The surface we are looking at is made of helices, rich in acidic side chains, and a neighbouring loop. It belongs to a CATRA-Associated Small Protein domain-containing protein from Micromonosporaceae, and the binder covering it is an antibody Fv. Nothing here was made or tested in a laboratory, so every structure and binding effect is a prediction.

The target sequence: MDLPGSWDYETVQDAVDVLQDLVLWEMSTQRWEHVAAILGRIDAALGARDADELRQAVAELEISGPVRILRIGGKTVTGVPQPVLDLRNTLVHKLTPERRNAPEDDRGRQQPR

The starting design: VH: QVQLVQSGAEVKKPGSSVKVSCKASGGSLSRRPLSWVRQAPGQGLEWMGWILILIGTTNYAQKFQGRVIITADESSNTAYMELNSLKSEDTAVYYCAKYEKSRSRFLPGRPSYFLAIWGQGTMVTVSS VL: DIVLTQTPLSLPVSLGDQASISCRSSQSLLDINGINNLHWYLQKPGQSPKLLIYKNSNRASGVPDRFSGSGSGTDFTLKISRVEAEDLGVYFCSQEDDDFQETFGAGTKLELK

Structure prediction before any mutation:
């Protein structure tokens, strides 16, 4: 049984991974608004130390990104809007390894610099 | 290691419904999508839909929209697929299969998922 | 809808032969990072499918190195360098799109002459 405020290490790693990916996403304004809402949920879950909400919000973020198979026309999508990038940068900072010790096996993941 | 065990074979009449269960052990179903895939005798694989249990989201193949209902009970680590208004062409083996994601890349868009772990299959025969 | 076309549908072989199975996609499966989102499954007689190759060229755990995937974009090939009896069965390619809609090829039955 996890204590309140205990983080599932896999969820934190998944969050960092998807937050690093999203700076390369190209999506419609409507999809970016959806992503912004999810990032707000992640921020709130971190502040409240709500591990279950963090798991749910990170899972939803993971399925909200594009899988670029083919882009034709491309004219209705944009890269990451500045407000989303600002929130993403705040969340990456809150989730950095300096917040807790990571198990050694997590060092196998590569993170953008 | 996660294992998926499905309910036993069923014989059904046309017009009835079937509900197949898929219970996981050795790991949680909730964090990754779980799909249902069927295979008619002598035929190929046909994706029916998936569920992401943690958030309750389902996604159905267009062919089965309106006839398939995928549900789960997180507390029992069990997913269910219900197919309604059965016809003889619904005779098939029904599989549940759990996705895993690639962990090797930070910079793609959405993570790539693939069906890594499959249940043993459940034969459903629809005959008069 | 993305259609996957496998050829041949039946591939008779002798043990020890090299085998090649083609999968052609109606649209490019190449993602923004240069990764091809195509997977291969083997279904042995009387068994459920098993993952063989993921993301075109990565062998799943326990898959012998005689299996290799190649190709890019719309044209993909699974090769078996020396067919063994345990390799007999039906091979399926698959893909998933941006909305997690999954499709399979019709299958290629690898069988003894």
């Amino acid at each position: 049984m996890d204590l309140p405020g205990s983080w599932d290490y896999e969820t934190v790693q998944d969050a960092v991974d998807v937050l690093q990916d999203l700076v390369l996403w190209e999506m419609s304004t409507q999809r970016w608004e959806h992503v912004a809402a999810i990032l707000g949920r992640i921020d709130a879950a971190l502040g409240a130390r709500d591990a279950d909400e963090l798991r749910q919000a990170v899972a939803e973020l993971e399925i909200s990104g594009p899988v670029r198979i083919l882009r034709i026309g491309g004219k209705t999508v944009t890269g990451v809007p500045q407000p989303v990038l600002d929130l993403r940068n705040t969340l990456v900072h809150k989730l950095t390894p300096e917040r807790r010790n990571a198990p050694e096996d997590d060092r196998g993941r590569q993170q953008p610099r | 290691q996660v294992q998926l065990v499905q309910s036993g074979a069923e014989v059904k009449k046309p017009g009835s419904s079937v509900k197949v269960s898929c219970k996981a052990s050795g790991g949680s179903l909730s964090r990754r999508p779980l799909s249902w895939v069927r295979q008619a005798p002598g035929q190929g694989l046909e994706w029916m839909g998936w569920i992401l249990i943690l958030i309750g989201t389902t996604n159905y193949a267009q062919k089965f929209q309106g006839r398939v209902i995928i549900t789960a009970d997180e507390s029992s680590n069990t997913a269910y697929m219900e197919l309604n208004s059965l016809k003889s062409e619904d005779t098939a083996v029904y599989y549940c299969a759990k996705y895993e994601k690639s962990r090797s890349r930070f910079l793609p868009g959405r993570p790539s998922y693939f069906l890594a772990i499959w249940g043993q299959g459940t034969m459903v025969t629809v005959s008069s | 809808d993305i259609v996957l076309t496998q050829t041949p549908l039946s591939l008779p072989v002798s043990l020890g032969d090299q085998a090649s199975i083609s999968c052609r996609s109606s649209q490019s499966l190449l993602d923004i990072n240069g990764i091809n989102n195509l997977h291969w499954y083997l279904q042995k007689p009387g068994q459920s499918p098993k993952l063989l190759i993921y993301k075109n060229s990565n062998r799943a755990s326990g898959v012998p190195d005689r299996f290799s995937g190649s190709g890019s974009g719309t044209d993909f090939t699974l090769k078996i360098s020396r067919v063994e009896a345990e390799d007999l069965g039906v091979y399926f390619c698959s893909q998933e799109d941006d909305d997690f809609q999954e499709t399979f090829g019709a299958g290629t039955k690898l069988e003894l002459k």

Binder residues carry H: for the heavy chain or L: for the light chain, and target residues have no prefix. Numbering runs sequentially along each chain. Each variant is compared with the parent, the best design up to that point.

At the start, the heavy chain covers the helical residues around Glu10, Asp14 and Arg55 to Ile63, while CDR-H3 and CDR-L3 reach the loop at Pro66 and Val67.

## Variant 1: Lysine and phenylalanine in CDR-H3

We begin with H:Lys101Gly + H:Phe106Trp, and predicted binding is essentially unchanged. Glycine gives up the lysine's salt bridges to Asp14 and Glu62. Tryptophan, where phenylalanine had no lasting contact, lies against Gln20 and Leu24 and hydrogen-bonds to Asp21 through its backbone. H:Arg32 also picks up Glu62, so gains may offset losses. We keep the starting design.

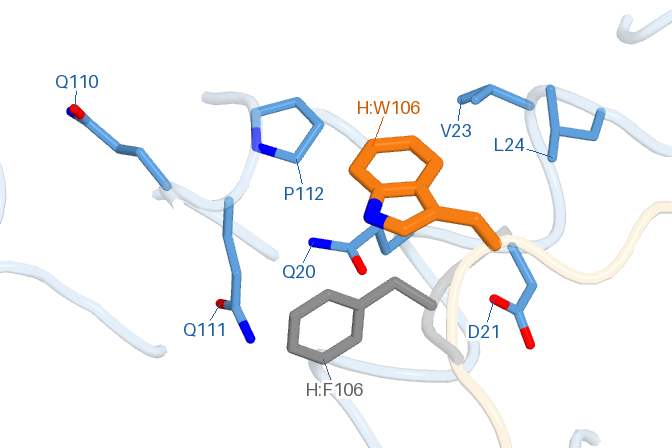
H:Phe106Trp near Gln20, Asp21 and Leu24, with the old side chain in gray, the new one in orange and target residues in blue. Here and below, any dashes link polar atoms that lie close in one sampled model; a bond that most other predictions lack is treated as absent in the text.

## Variant 2: Position 55 in CDR-H2

With H:Ile55Ser, predicted affinity increases. Serine keeps the isoleucine's contacts with Gln56 and Glu60 and adds a hydrogen bond to Glu60. Nearby, H:Trp50 settles against Ile63 and H:Leu52 against Glu60. A smaller side chain plausibly suits this polar spot and lets its neighbours move in. This variant becomes the parent.

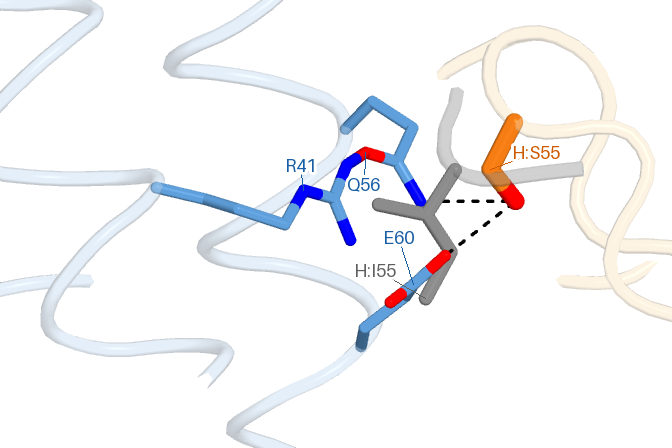
H:Ile55Ser with Gln56 and Glu60, the old binder superimposed on the new pose.

## Variant 3: Proline 33 and phenylalanine 106

H:Pro33Ala + H:Phe106Ser scores below the parent. The proline only grazed Ile63, but in this parent the phenylalanine touches Gln20 and makes a backbone hydrogen bond to Asp21. Neither replacement holds a contact, and H:Leu107 lets go of Asp21 and Trp25. Losing the ring may loosen CDR-H3, though losing the proline's rigidity could matter too. We discard the pair.

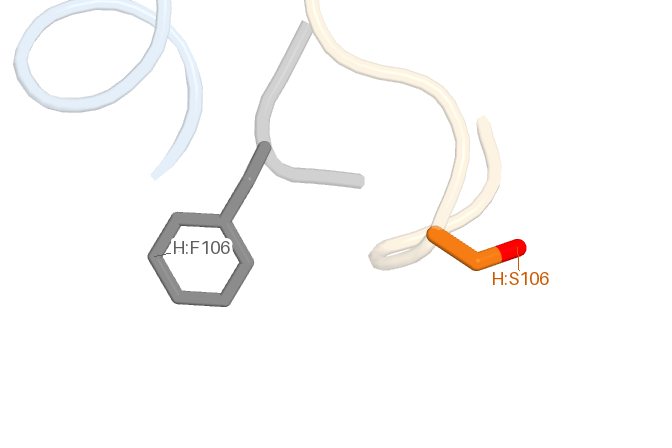
H:Phe106Ser, with the old binder superimposed on the new pose and no target residue close enough to draw.

## Variant 4: Both CDR3 loops

The combination H:Phe106Tyr + L:Asp98Gln is predicted to be neutral. Tyrosine reproduces the phenylalanine's contacts with Gln20 and Asp21. Glutamine stays against Val67 but loses the aspartate's salt bridges to the target's Arg31 and Arg71, along with its hydrogen bond to the Val67 backbone. The contacts do not explain why this costs so little. The parent stays.

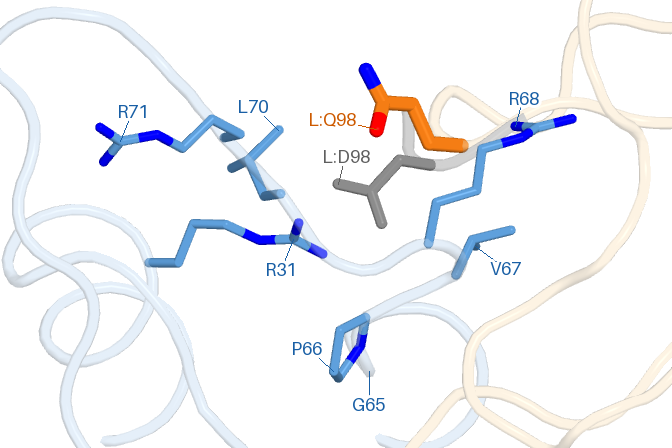
L:Asp98Gln beside the target's Arg31, Val67, Arg68 and Arg71.

## Variant 5: Position 113 in CDR-H3

H:Tyr113Ile leaves predicted binding about where it was. The tyrosine rested on Ile63, and the isoleucine rests on Glu62 instead. H:Lys101 gains a salt bridge to Asp17, while H:Ser55 and H:Thr57 lose their hydrogen bonds to Glu60. An aromatic ring seems to be optional here, and we keep the parent.

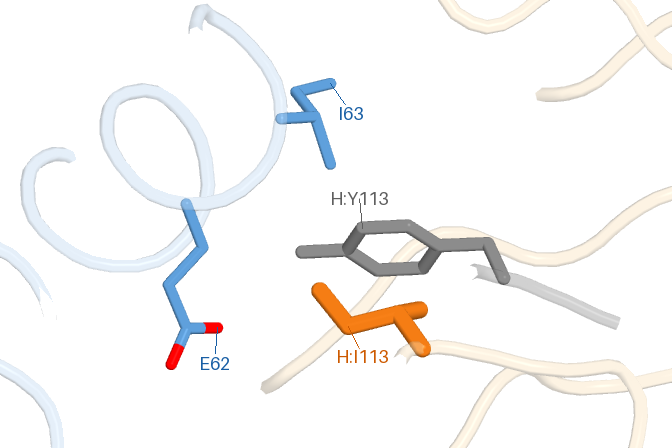
H:Tyr113Ile next to Glu62 and Ile63.

## Variant 6: Arginine 32 and aspartate 97

Next comes H:Arg32Lys + L:Asp97Gln, and the modelled interaction gets weaker. The arginine bridged Asp14 and Glu62; lysine carries the same charge but holds neither. The light-chain substitution removes only a faint touch on Val67 and Arg68. Arginine's longer reach and broad guanidinium group probably matter, although the pair does not isolate that effect. Neither substitution is kept.

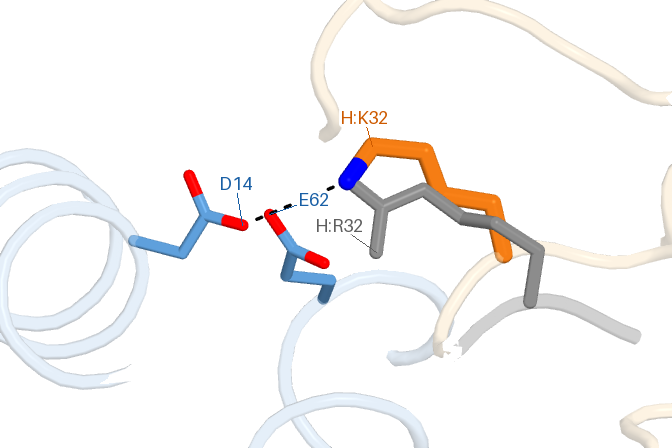
H:Arg32Lys with Asp14 and Glu62.

## Variant 7: Acidic residues in CDR-L3

L:Glu96Leu + L:Asp99Tyr is predicted to be beneficial. The glutamate merely brushed Val67, and neither new side chain makes a persistent contact, so direct contacts do not explain the gain. Elsewhere, H:Arg32 trades Glu62 for Glu10, and H:Arg103 comes against Asp17. Shedding negative charge may help against such an acidic target. Both substitutions enter the parent.

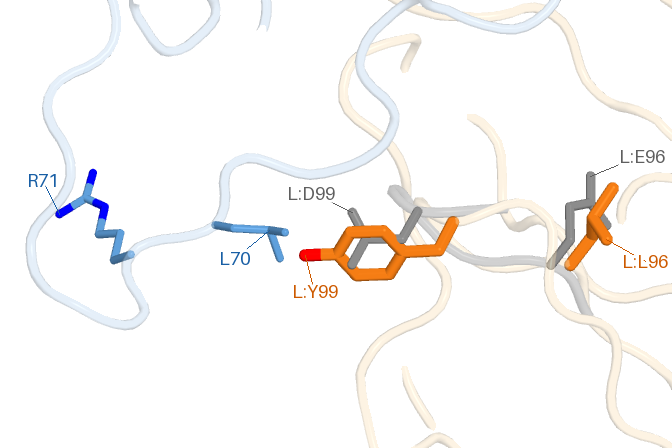
L:Glu96Leu + L:Asp99Tyr, with Leu70 and Arg71 of the target.

## Variant 8: Arginine and proline in CDR-H1

For H:Arg31Ile + H:Pro33Arg, predicted affinity decreases sharply, and no reliable binding arrangement emerges. In the parent, H:Arg31 forms salt bridges with Asp8 and Glu10 and a hydrogen bond with Thr11, which an isoleucine side chain cannot do. A long arginine at position 33 might also crowd Ile63. Either could be responsible, and we return to the parent.

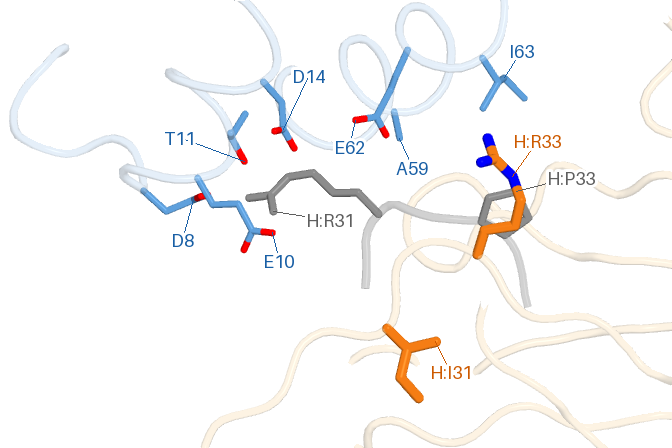
H:Arg31Ile + H:Pro33Arg superimposed on the parent's pose, near Asp8, Glu10, Thr11 and Ile63.

## Variant 9: Position 54 in CDR-H2

H:Leu54Glu is predicted to be deleterious. The leucine lay along Arg55 and Gln56. Glutamate keeps the contact with Gln56 and even forms a salt bridge with Arg55, but H:Arg103 loses its salt bridges to Asp17 and Asp21. One attractive pair may not repay the cost of bringing negative charge to an acidic surface. Leucine stays.

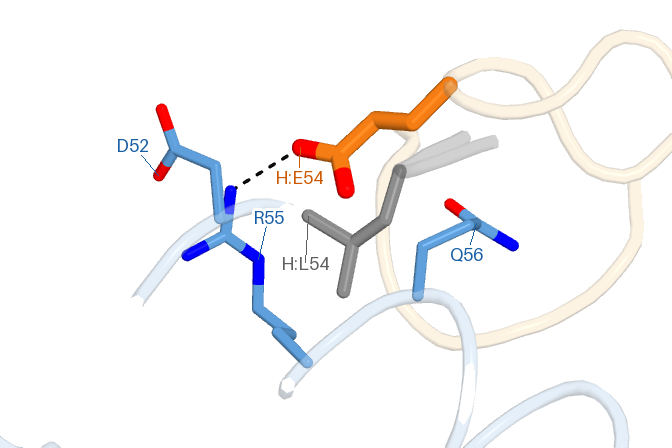
H:Leu54Glu among Asp52, Arg55 and Gln56.

## Variant 10: Glycine 109 and isoleucine 32

H:Gly109Val + L:Ile32Leu scores far below the parent. L:Ile32 nestled along Pro66, Val67, Arg68 and Ile69, with a backbone-to-backbone hydrogen bond to Val67; leucine only skims Val67. Position 109 touches the target lightly before and after. The loop may need isoleucine's branching pattern, or valine may restrict a backbone that glycine left free. We drop both.

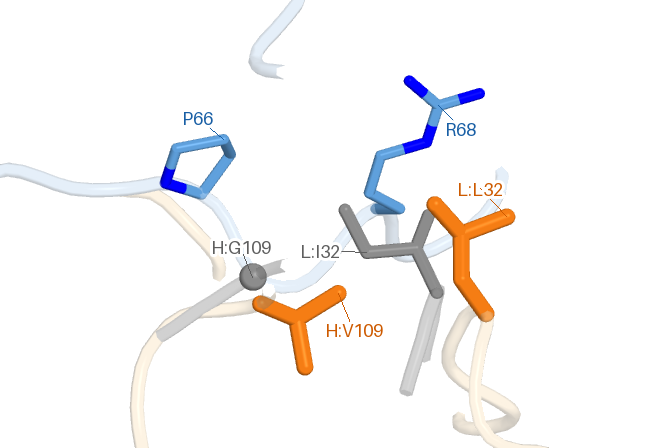
H:Gly109Val + L:Ile32Leu near Pro66 and Arg68, the old binder superimposed on the new pose.

## Variant 11: Leucine 52 and isoleucine 32

When we make H:Leu52Arg + L:Ile32Tyr, predicted binding is greatly reduced, and the complex cannot be modelled with confidence. H:Leu52 sat against Glu60, and L:Ile32 against the loop from Pro66 to Ile69. Arginine might seem a natural partner for Glu60, but both replacements are bulkier and may not fit. We cannot separate their effects, and the parent stands.

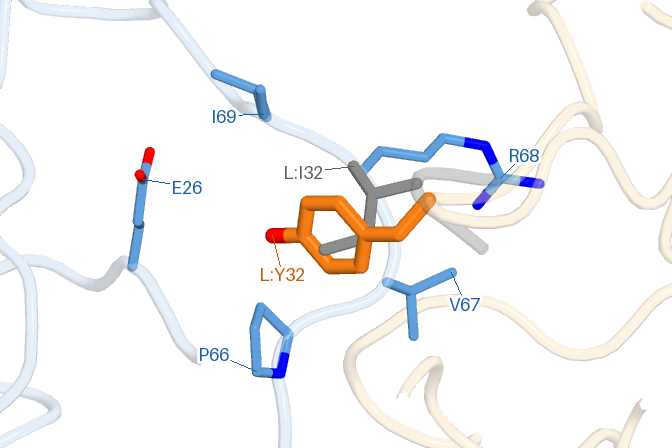
L:Ile32Tyr superimposed on the parent's pose, beside Pro66, Val67, Arg68 and Ile69.

## Variant 12: Position 106 alone

On its own, H:Phe106Tyr scores level with the parent. The backbone hydrogen bond from this position to Asp21 disappears as the binder repositions. H:Arg31 gains Asp14, and H:Arg32 swaps Glu10 for Glu62. These arginines appear able to find alternative acidic partners, which may cushion the move. Phenylalanine remains.

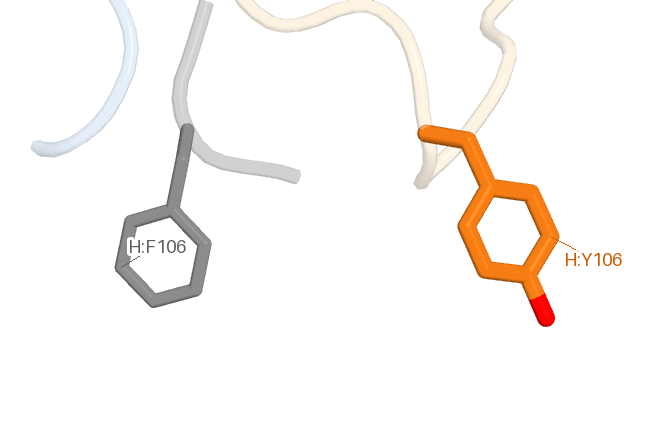
H:Phe106Tyr, with the old binder superimposed on the new pose and no target residue within drawing range.

## Variant 13: Leucine 54 and tyrosine 113

With H:Leu54Ile + H:Tyr113Trp, the modelled interaction gets stronger. Isoleucine keeps the leucine's contacts with Arg55 and Gln56, though not its backbone hydrogen bond. Tryptophan lies against Glu62, whereas tyrosine touched Ile63. The hydrogen bond to Asp21 passes from the backbone of H:Leu107 to that of H:Gly109, and H:Arg110 meets Pro66. CDR-H3 may be better seated, but neither substitution can take the credit alone. We carry both forward.

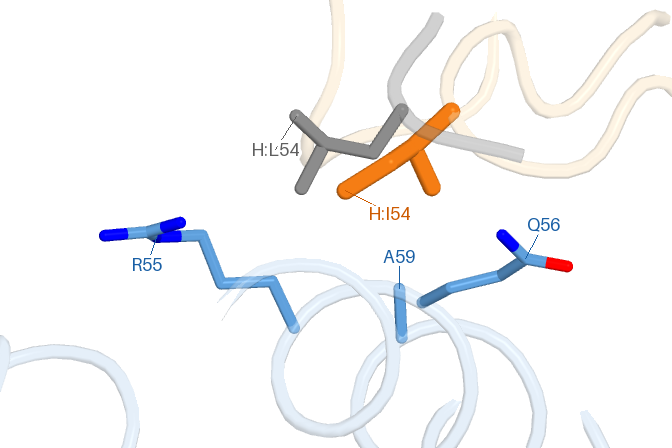
H:Leu54Ile alongside Arg55, Gln56 and Ala59.

## Variant 14: Serine 55 and leucine 30

Predicted binding is about the same for H:Ser55Ala + L:Leu30Ile. Alanine touches Gln56 and Glu60 but cannot make the serine's hydrogen bond, and H:Thr57 loses its bond to Glu60 too. L:Ile30, like the leucine, just reaches Arg68. This suggests that serine's earlier advantage owes more to small size than to its hydroxyl. The parent is retained.

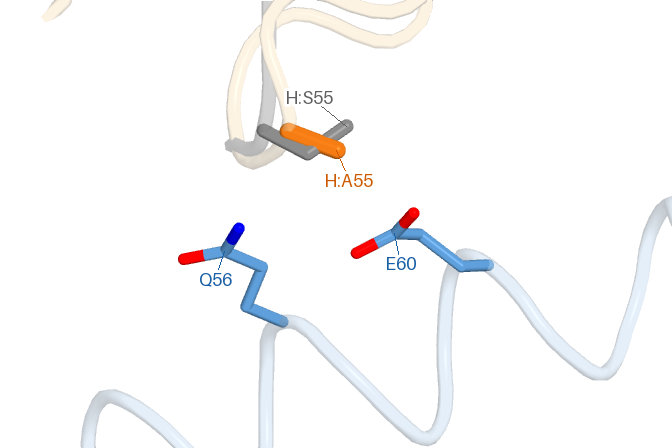
H:Ser55Ala facing Gln56 and Glu60.

## Variant 15: Position 98 in CDR-L3

L:Asp98Thr makes the modelled interaction much weaker. In this parent, the aspartate forms a salt bridge with Arg68 and hydrogen-bonds to the backbone of Val67 and Arg68. Threonine keeps only a contact with Pro66; the binder moves, and heavy-chain bonds to Glu60 and Asp21 are lost. Since glutamine was tolerated in an earlier pair, charge alone is an unlikely explanation. Threonine's branched shape may fit poorly, or this parent may rely more on the aspartate, which we keep.

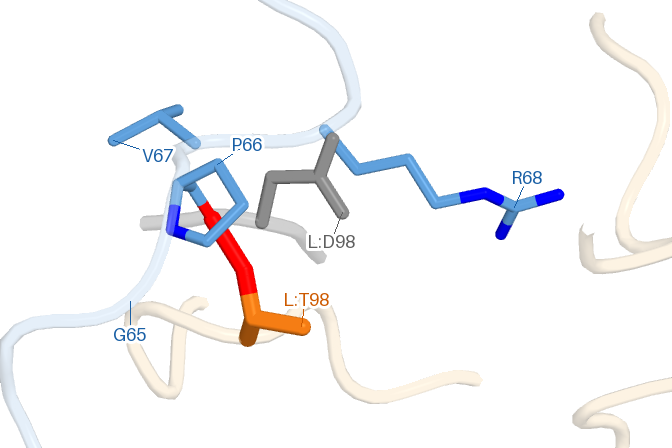
L:Asp98Thr near Pro66, Val67 and Arg68, the old binder superimposed on the new pose.

## Variant 16: Leucine and isoleucine in CDR-H2

H:Leu52Met + H:Ile54His brings a large decrease in predicted affinity. Methionine covers Ala59, Glu60 and Ile63, as leucine did. Histidine leaves Arg55, touching Asp52 and Gln56 and hydrogen-bonding to the Glu53 backbone. The binder sits differently, and H:Gly109 loses Asp21. Together with the glutamate result, this hints that position 54 prefers an aliphatic side chain, though methionine may share the blame. The parent stays.

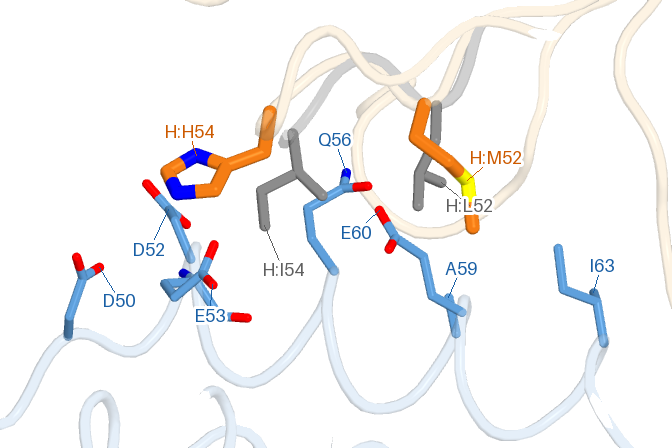
H:Leu52Met + H:Ile54His near Asp52, Glu53, Gln56, Glu60 and Ile63, the old binder superimposed on the new pose.

## Variant 17: Position 111 in CDR-H3

H:Pro111Thr is predicted to be neutral. Threonine turns the proline's glancing contact with Asp21 into a hydrogen bond, and H:Arg103 adds bonds to Gln20 and the Asp17 backbone, while L:Asp31 slips off Val67. The new bonds may do little more than replace bonds to water or offset the lost rigidity. Proline stays.

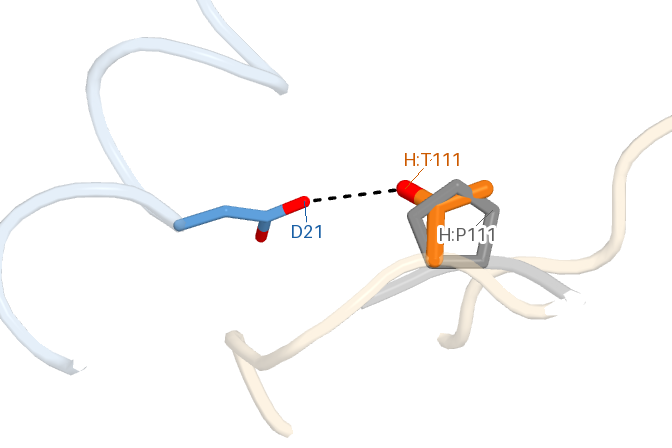
H:Pro111Thr next to Asp21.

## What this target wants

The best design is variant 13, carrying H:Leu54Ile + H:Ile55Ser + H:Tyr113Trp + L:Glu96Leu + L:Asp99Tyr. Its interface is confidently modelled, and its predicted binding is much improved over the start.

Its sequence: VH: QVQLVQSGAEVKKPGSSVKVSCKASGGSLSRRPLSWVRQAPGQGLEWMGWILIISGTTNYAQKFQGRVIITADESSNTAYMELNSLKSEDTAVYYCAKYEKSRSRFLPGRPSWFLAIWGQGTMVTVSS VL: DIVLTQTPLSLPVSLGDQASISCRSSQSLLDINGINNLHWYLQKPGQSPKLLIYKNSNRASGVPDRFSGSGSGTDFTLKISRVEAEDLGVYFCSQLDDYFQETFGAGTKLELK

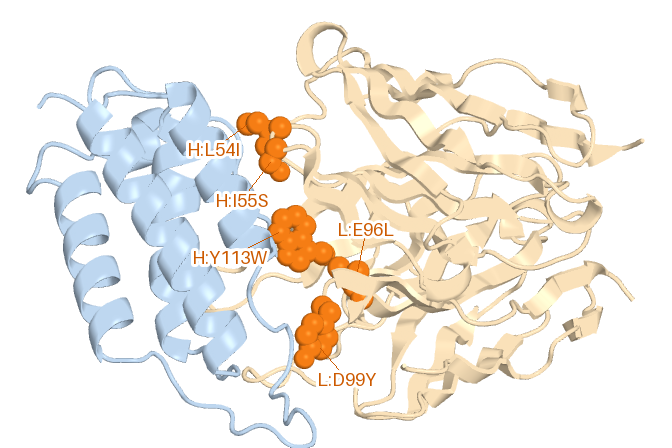
The whole final complex, with the target in pale blue, the binder in pale orange and side chains that differ from the start as orange spheres.

Against the acidic helices, the predictions favor positive side chains. H:Arg31, H:Arg32, H:Lys101 and H:Arg103 between them pair with Glu10, Asp14, Asp17, Asp21 and Glu62. Keep the CDR-H1 arginines in particular, since the variants replacing them both score lower.

From Arg55 to Ile63, the predictions favor close nonpolar contact: leucine at H:52, an aliphatic residue at H:54 and a small one at H:55. H:Pro33, H:Trp50 and L:Phe100 gather around Ile63, and H:Trp113 covers Glu62. Position H:106 tolerates different aromatic rings.

At the loop from Pro66 to Arg68, they favor aspartate at L:98, with H:Arg110 alongside, and uncharged residues at L:96 and L:99. Isoleucine at L:32 and glycine at H:109 are best left in place, though the evidence comes from paired substitutions.

Avoid glutamate at H:54 and threonine at L:98, and be wary of bulkier side chains at H:33, H:52 and L:32. In these models, a new salt bridge or hydrogen bond is no guarantee of a gain, so judge it by what the rest of the interface gives up.